Interviewer: The binder covers a mostly helical surface on a tetratricopeptide repeat (TPR)-like superfamily protein from Pentapetalae.

The target sequence is: MSCIITHRLEDSSQLSTNILSDALRSLDLLRSVLHPYNKKVAEVEDYLAQTFCSIGELQHARNHCQASIKILEKLYGHDHIVIGNELVKLASIQLSLGEPTFEESRNRINLIFSHHYGSHVDIIFPHLQFLKRGL

The starting 66-residue minibinder is: MSEVKITEEKIKKVKENAENFFEELAKEADFKSEEEKKLFEDVKKTLIRAIMKLAREKLERQKKQQ

Structure prediction before any mutation:
């Protein structure tokens, strides 16, 4: 047992380009042991998105932010304000990447926030002004 | 799109923040078995190693471009 485990850890050079793949597979295994819509898994995905942003890995950050949102949608529903807040994070990443999917996220944020706050979203949430920038 | 500048200090902070995050998450977890605890530890180690590897690769790339 310990010999096999030690062998895997020491053989990390073969996995240098695939270490992230293995990490994502490990996260999938954690989901299979816990309920697939576990709030703690969503917290890990959100943390990974923030961490990848901090080291400039924006494609990975977007992917993990999307994974977090999928879990939260199942927990809270498609139109909950929590989803709106997470979509703001996703839109920021998409804007930085120059991706056209930014527009879909922006439109969805506007629908959720308008549902909850009406036409006064800009007054209530001035920090969302970046959503008005065109690509 | 401008790239984030990676430093040795940032790599150290990223590692510390990751270790703290998973430590706090483990305190909140209600693991039902030693197998779940071991799986969580393996996920933690694999994720931190992957993040650190990517960050160090970026740092080395920055040094070679200077």
């Amino acid at each position: 047992m310990s010999c096999i485990i030690t062998h895997r850890l020491e053989d990390s050079s073969q996995l240098s380009t695939n270490i992230l793949s293995d990490a994502l597979r490990s996260l999938d295994l954690l989901r299979s042991v816990l309920h697939p819509y576990n709030k703690k898994v969503a917290e890990v995905e959100d943390y990974l998105a923030q961490t990848f942003c901090s080291i400039g890995e924006l494609q990975h950050a977007r992917n993990h932010c999307q994974a977090s949102i999928k879990i939260l949608e199942k927990l809270y529903g498609h139109d909950h304000i929590v989803i709106g807040n997470e979509l703001v994070k996703l839109a920021s990443i998409q804007l930085s990447l120059g991706e056209p999917t930014f527009e879909e996220s922006r439109n969805r944020i506007n629908l959720i926030f308008s549902h909850h706050y009406g036409s006064h979203v800009d007054i209530i949430f001035p920090h969302l002004q970046f959503l008005k920038r065109g690509l | 799109m401008s790239e984030v500048k990676i430093t040795e200090e940032k790599i150290k902070k990223v590692k510390e923040n990751a270790e703290n995050f998973f430590e706090e998450l483990a305190k909140e977890a209600d693991f039902k078995s030693e197998e779940e605890k071991k799986l969580f530890e393996d996920v933690k180690k694999t994720l931190i190693r992957a993040i650190m590897k990517l960050a160090r690769e970026k740092l080395e790339r920055q040094k070679k471009q200077q």

How do they meet?

Designer: The surface is largely nonpolar, with charges at its edges. The binder's first helix runs past target Lys40, Val44, Tyr47 and Ser54. Its second covers the target from Ile19 to Val33 and from Leu48 to Glu57. All structures and outcomes here are computed predictions, not measurements, and real binding may differ.

Interviewer: True or false: Glu28Met + Leu39Tyr would outperform the starting design.

Designer: False, it is predicted to bind far worse. Binder Glu28 starts with a salt bridge to target Lys40, and Leu39 rests against target Leu29, Leu30 and Val33. The variant has no reliable placement. Lost charge or a crowding ring could be responsible, and neither change is kept.

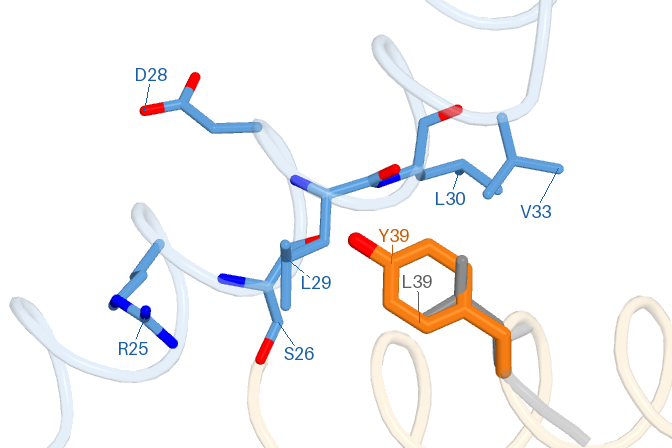
Leu39Tyr is overlaid on the earlier pose near target Leu29, Leu30 and Val33, with the old side chain gray, the new one orange and target residues blue. Only one of the repeated predictions is pictured each time, with dashes for its possible hydrogen bonds; the text follows the consensus of the predictions, so the two can differ.

Interviewer: So if I introduce Ala29Val + Ile51Leu + Lys53Arg, does binding go down?

Designer: No, predicted binding holds about steady. Val29 reaches target Leu34, and Leu51 touches target Phe52 as well as Thr51. However, Arg53 only grazes target Ile19, and binder Asn17 loses its backbone hydrogen bond to target Tyr47. Gains and losses may cancel, and the starting design stays.

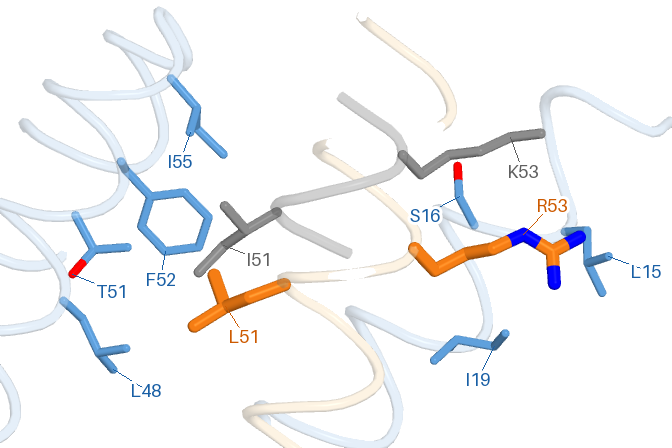
Ile51Leu + Lys53Arg is shown with target Ile19, Thr51 and Phe52.

Interviewer: Assume Leu54Ile + Glu57His is introduced. Is binding predicted to drop?

Designer: No, it's predicted to rise, making this the best design so far. In the second helix, Ile54 keeps leucine's contact with target Phe52 and adds target Ser16 and Glu57. Binder His57 lies against target Leu15, where the glutamate only brushed Ser16. Broader packing probably helps, though either change could supply the gain.

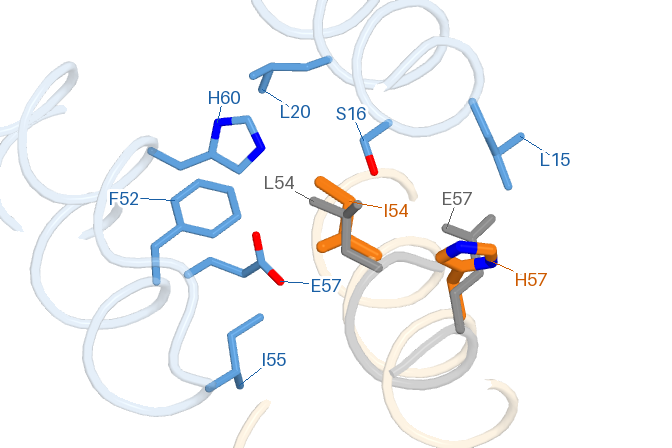
Leu54Ile + Glu57His is shown with target Leu15, Ser16, Phe52 and Glu57.

Interviewer: Building on that, what is the expected effect of Val14Glu + Lys58Ser?

Designer: Binding is expected to diminish greatly, with no dependable pose. Val14 sits loosely beside target Tyr47, Thr51, Ser54 and Ile55, where glutamate may bury a charge. Serine also cannot reproduce the salt bridge from binder Lys58 to target Glu57.

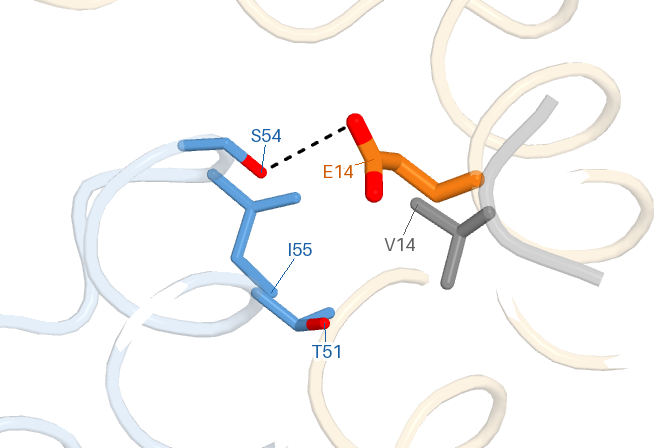
Val14Glu is shown with target Thr51, Ser54 and Ile55.

Interviewer: True or false: Thr46Trp + Ile51Val + Ala55Ile would beat the best design so far.

Designer: False, it is predicted to fall far behind, and its placement is uncertain. Thr46 lies against target Ala23 and Ser26, where tryptophan may not fit. Valine shortens the side chain meeting target Leu48 and Thr51, while position 55 gains bulk beside target Ile55. Their effects can't be separated.

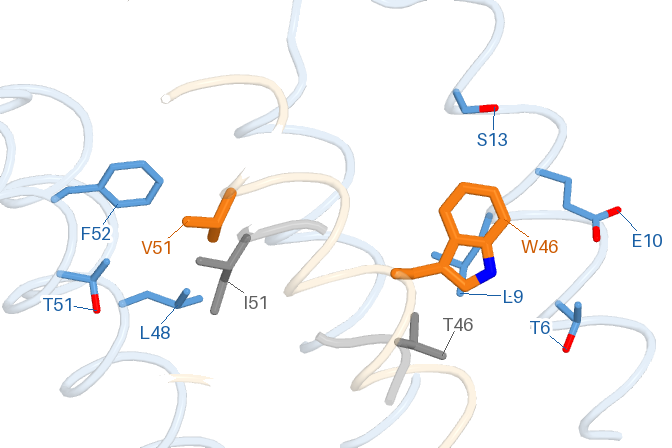
Thr46Trp + Ile51Val is shown with target residues including Leu9, Leu48 and Thr51.

Interviewer: If I introduce Lys10Tyr + Phe22Leu + Phe31Asn + Ile54Ser, does binding go down?

Designer: Yes, predicted binding drops sharply, leaving no trustworthy pose. Beforehand, Lys10 hydrogen-bonds to the backbone of target Ser54, Phe22 meets target Val44, Phe31 skims target Leu34, and Ile54 covers target Phe52. Shrinking several nonpolar side chains together plausibly removes too much packing.

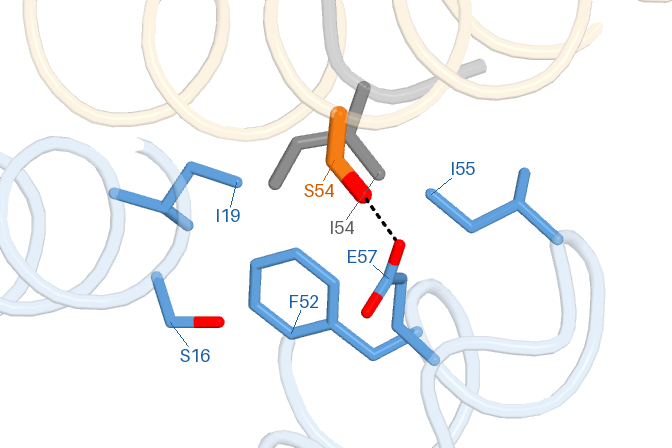
Ile54Ser is shown with target Ser16, Phe52 and Glu57.

Interviewer: Assume Ala18Lys + Phe21His + Leu47Glu + Ile54Gly. Is binding predicted to drop?

Designer: Yes, steeply, and no clear arrangement emerges. Binder Ala18 and Phe21 normally sit against target Tyr47, and binder Leu47 against target Ala23. Charges on this face are probably costly to bury, and glycine removes the side chain covering target Phe52.

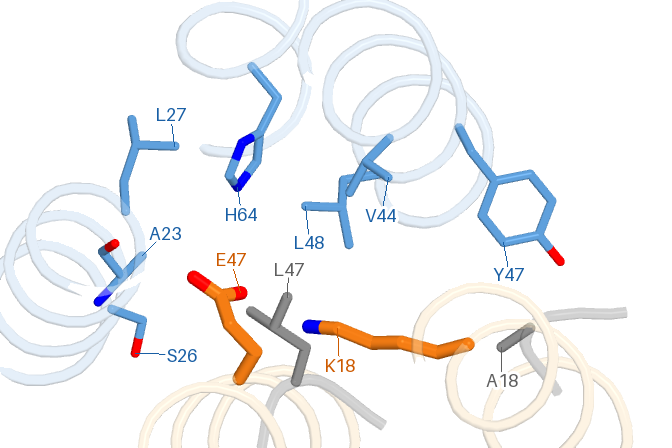
Leu47Glu + Ala18Lys is shown with target Ala23, Leu27, Val44 and Tyr47.

Interviewer: In short, what is the expected effect of Leu25Gly + Val43Phe?

Designer: Much weaker predicted binding. Gly25 gives up leucine's contact with target Lys40. Phe43 keeps target Ser26 and Leu30 and adds Leu27 and Val44, so extra contacts don't guarantee a better design. The ring may wedge the surfaces apart, or glycine may loosen the first helix.

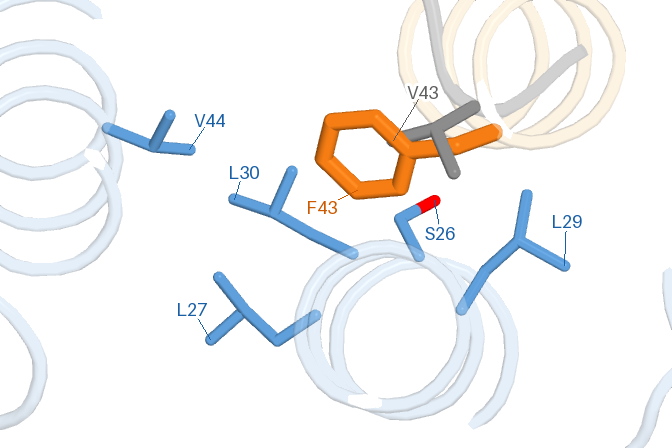
Val43Phe is shown with target Ser26, Leu27, Leu30 and Val44.

Interviewer: True or false: Val14His + Lys58Ile would outperform the best design so far.

Designer: False, it is predicted to underperform badly, with no settled pose. Isoleucine cannot pair with target Glu57 as Lys58 does, and histidine may crowd target Thr51 and Ser54. These positions again change together, so I can't tell which matters more.

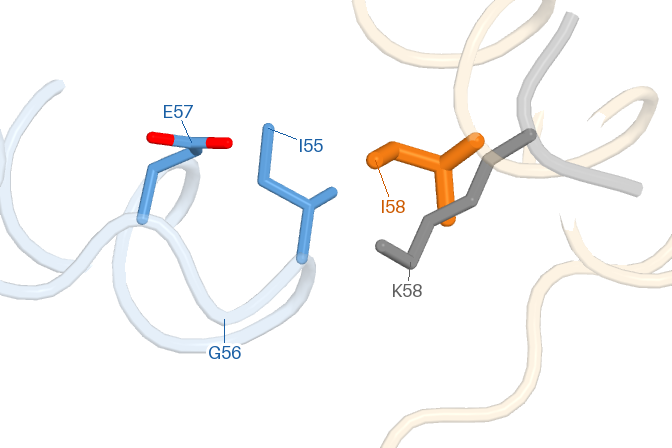
Lys58Ile is shown with target Ile55, Gly56 and Glu57.

Interviewer: So if I introduce Val43Ala + Thr46Gly + Ala50Ser, does binding go down?

Designer: No, predicted binding goes up, and all three are carried forward. Ala43 meets target Leu29 and Leu30 instead of Ser26 and Leu30. Gly46 sheds most of threonine's contact, and Ser50 settles against target Ala23. Meanwhile binder Leu47 gains target Leu27 and Leu30, and binder Lys53 forms a salt bridge with target Asp22. Smaller side chains may let the second helix sit closer.

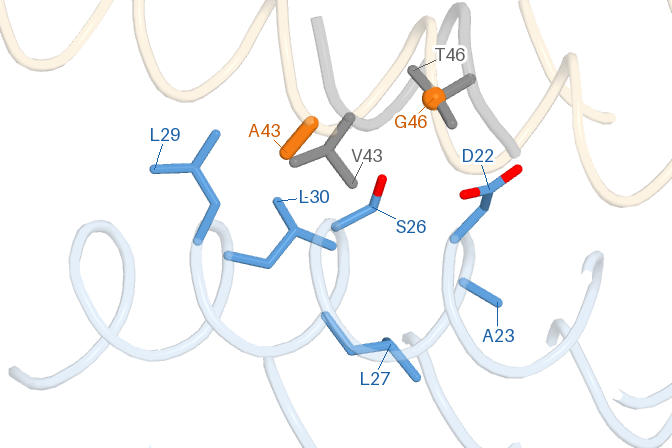
Val43Ala + Thr46Gly is shown with target Ala23, Ser26, Leu29 and Leu30.

Interviewer: Assume Lys10Arg + Phe21Tyr + Leu39Met + Phe40Tyr is added. Is binding predicted to drop?

Designer: No, it's predicted to stay roughly level, so nothing is kept. Arg10 hydrogen-bonds to the backbone of target Ser54, and Tyr40 retains target Leu30. Tyr21 loses target Val44 and Met39 loses target Leu29. New polar contacts, including binder Arg49 with target Asp22, may offset the lost packing.

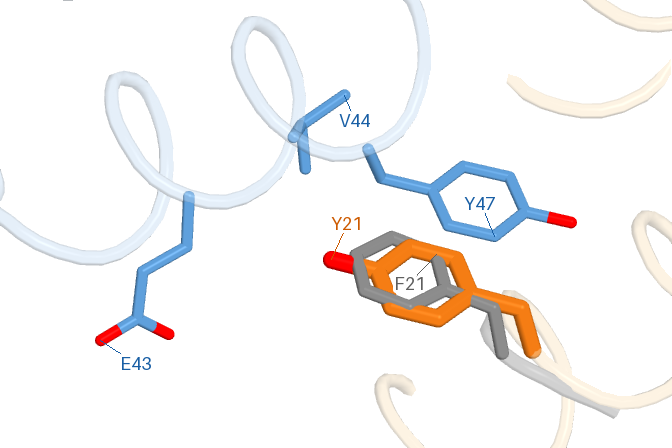
Phe21Tyr is shown with target Glu43, Val44 and Tyr47.

Interviewer: Briefly, what should Ile51Tyr + Gln65Ala do?

Designer: It is expected to weaken binding greatly, and the binder can't be placed reliably. Ile51 fits against target Leu48 and Thr51, whereas Gln65 has no lasting contact. An oversized tyrosine is the likelier cause, since the earlier design with leucine there holds level.

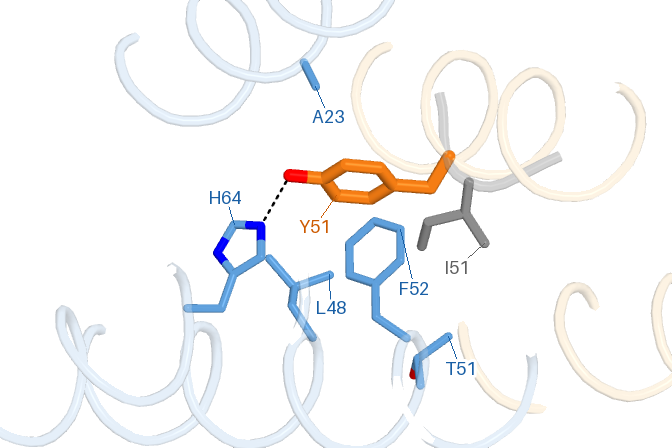
Ile51Tyr is shown with target Leu48, Thr51 and Phe52.

Interviewer: True or false: Phe22Trp + Lys64Arg would beat the best design so far.

Designer: False, it is predicted to bind worse. Trp22 extends beyond target Val44 to Leu30 and Tyr47, but binder Asn17 and Ala18 lose their backbone hydrogen bonds to that tyrosine, and binder Lys10 leaves target Ser54. Position 64 makes no stable contact either way, so the larger ring may be displacing the first helix.

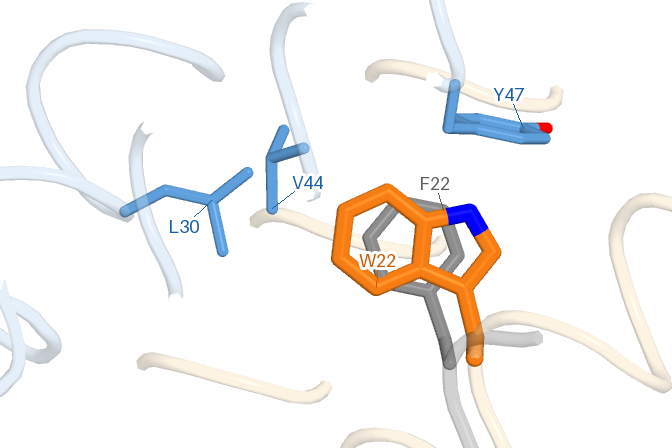
Phe22Trp is shown with target Leu30, Val44 and Tyr47.

Interviewer: If I introduce Glu28Val + Asp30Asn, does binding go down?

Designer: Yes, it drops in the prediction. Val28 loses the salt bridge to target Lys40, and Asn30, in the loop, merely brushes target Tyr37. Binder Phe31 and Leu47 also lose target Leu34 and Leu30, respectively. The bridge seems worth having despite the like charge of target Glu43 nearby.

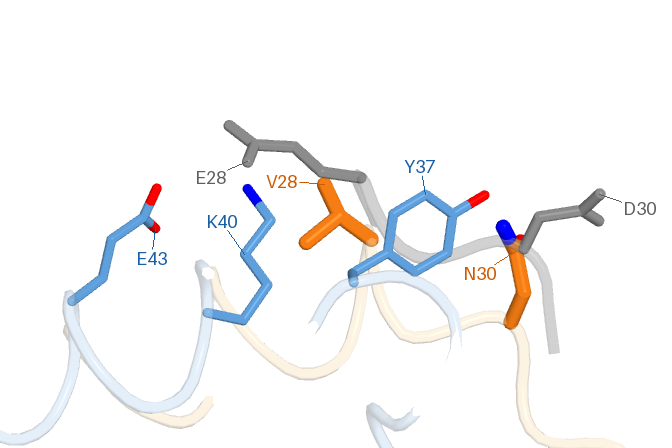
Glu28Val + Asp30Asn is shown with target Tyr37, Lys40 and Glu43.

Interviewer: Assume Lys10Glu + Asn17Met + Leu25Met + Lys64Phe. Is binding predicted to drop?

Designer: Yes, it's predicted to drop. Glu10 lets go of target Ser54, and Met25 shifts from target Lys40 to Val44. Met17 preserves the backbone hydrogen bond to target Tyr47, and Phe64 stays off the interface. That points tentatively to position 10 or 25.

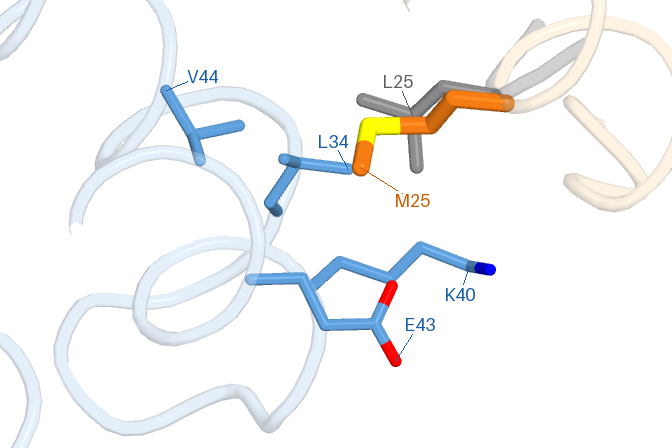
Leu25Met is shown with target Leu34, Lys40 and Val44.

Interviewer: What is the expected effect of Ala18Ser + Arg61Gln?

Designer: Essentially none on predicted binding, so neither is kept. Ser18 retains the backbone hydrogen bond to target Tyr47 and adds side-chain bonding and packing, while position 61 remains unengaged. Binder Ala43 gains target Ser26 as binder Phe31 loses target Leu34. The contacts don't clearly explain the tie.

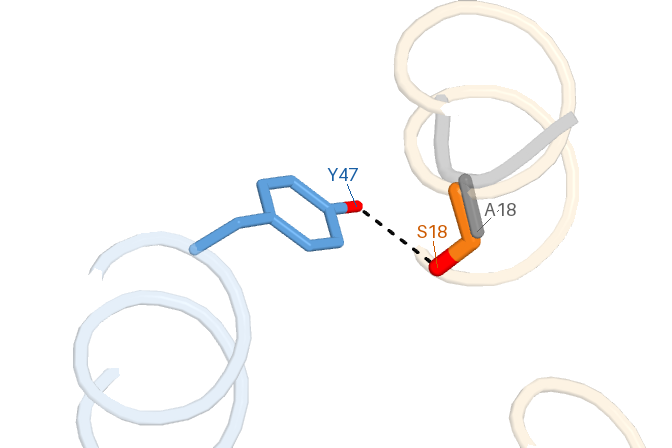
Ala18Ser is shown with target Tyr47.

Interviewer: True or false: Ser2Asn + Leu39Lys + Lys53Arg + Gln65Arg would outperform the best design so far.

Designer: True, it is predicted to bind better. Lys39 keeps leucine's contacts with target Leu29 and Val33, presumably through its hydrocarbon stem. Arg53 stays on target Ile19, while the salt bridge to target Asp22 passes to binder Arg49. Positions 2 and 65 have no persistent contacts. So little shifts that the source of the gain is unclear.

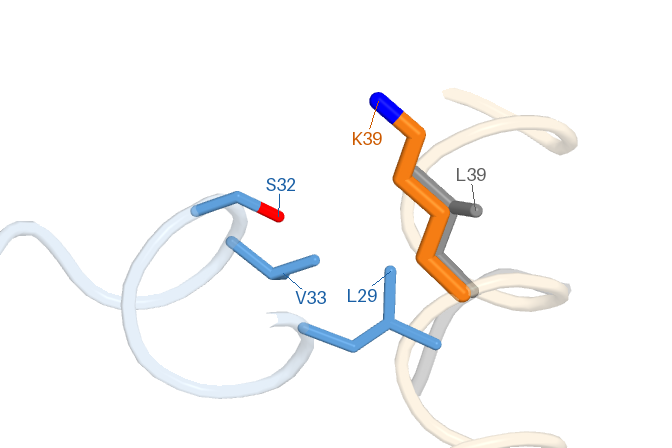
Leu39Lys is shown with target Leu29, Ser32 and Val33.

Interviewer: Which design comes out best overall?

Designer: That one, predicted to bind far better than the start. It carries Ser2Asn + Leu39Lys + Val43Ala + Thr46Gly + Ala50Ser + Lys53Arg + Leu54Ile + Glu57His + Gln65Arg.

Its sequence is: MNEVKITEEKIKKVKENAENFFEELAKEADFKSEEEKKKFEDAKKGLIRSIMRIARHKLERQKKRQ

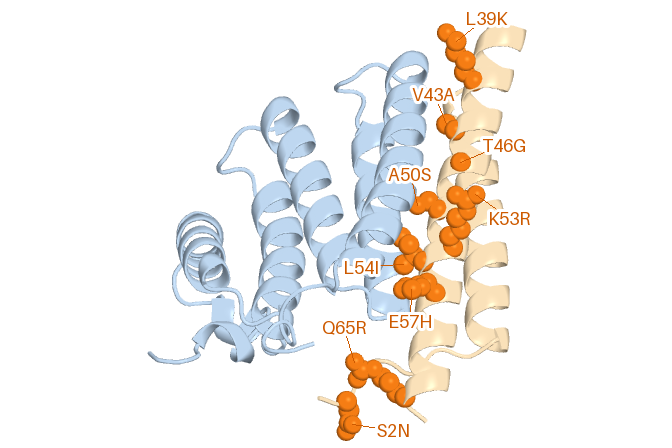
The final complex shows the target in pale blue and the binder in pale orange, with side chains that differ from the start as orange spheres.

Interviewer: What does this target want from a binder?

Designer: The predictions favor medium-sized nonpolar side chains along the second helix: Leu47 against target Ala23, Ser26 and Leu27, Ile51 against target Leu48 and Thr51, and Ile54 against target Ile19 and Phe52. They favor small residues, as a group, at binder positions 43, 46 and 50. On the first helix, Phe21 and Phe22 cover target Val44, while the backbone at 17 and 18 hydrogen-bonds to target Tyr47.

Around that core, they favor complementary charges: binder Glu28 with target Lys40, binder Arg49 with target Asp22, and binder Lys58 with target Glu57. Because the changes come in groups, the warnings are inferences: avoid bulkier rings at binder positions 22, 43, 46 and 51, charges at 14, 18 and 47, tiny side chains at 25 and 54, and losing the salt bridges at the edges.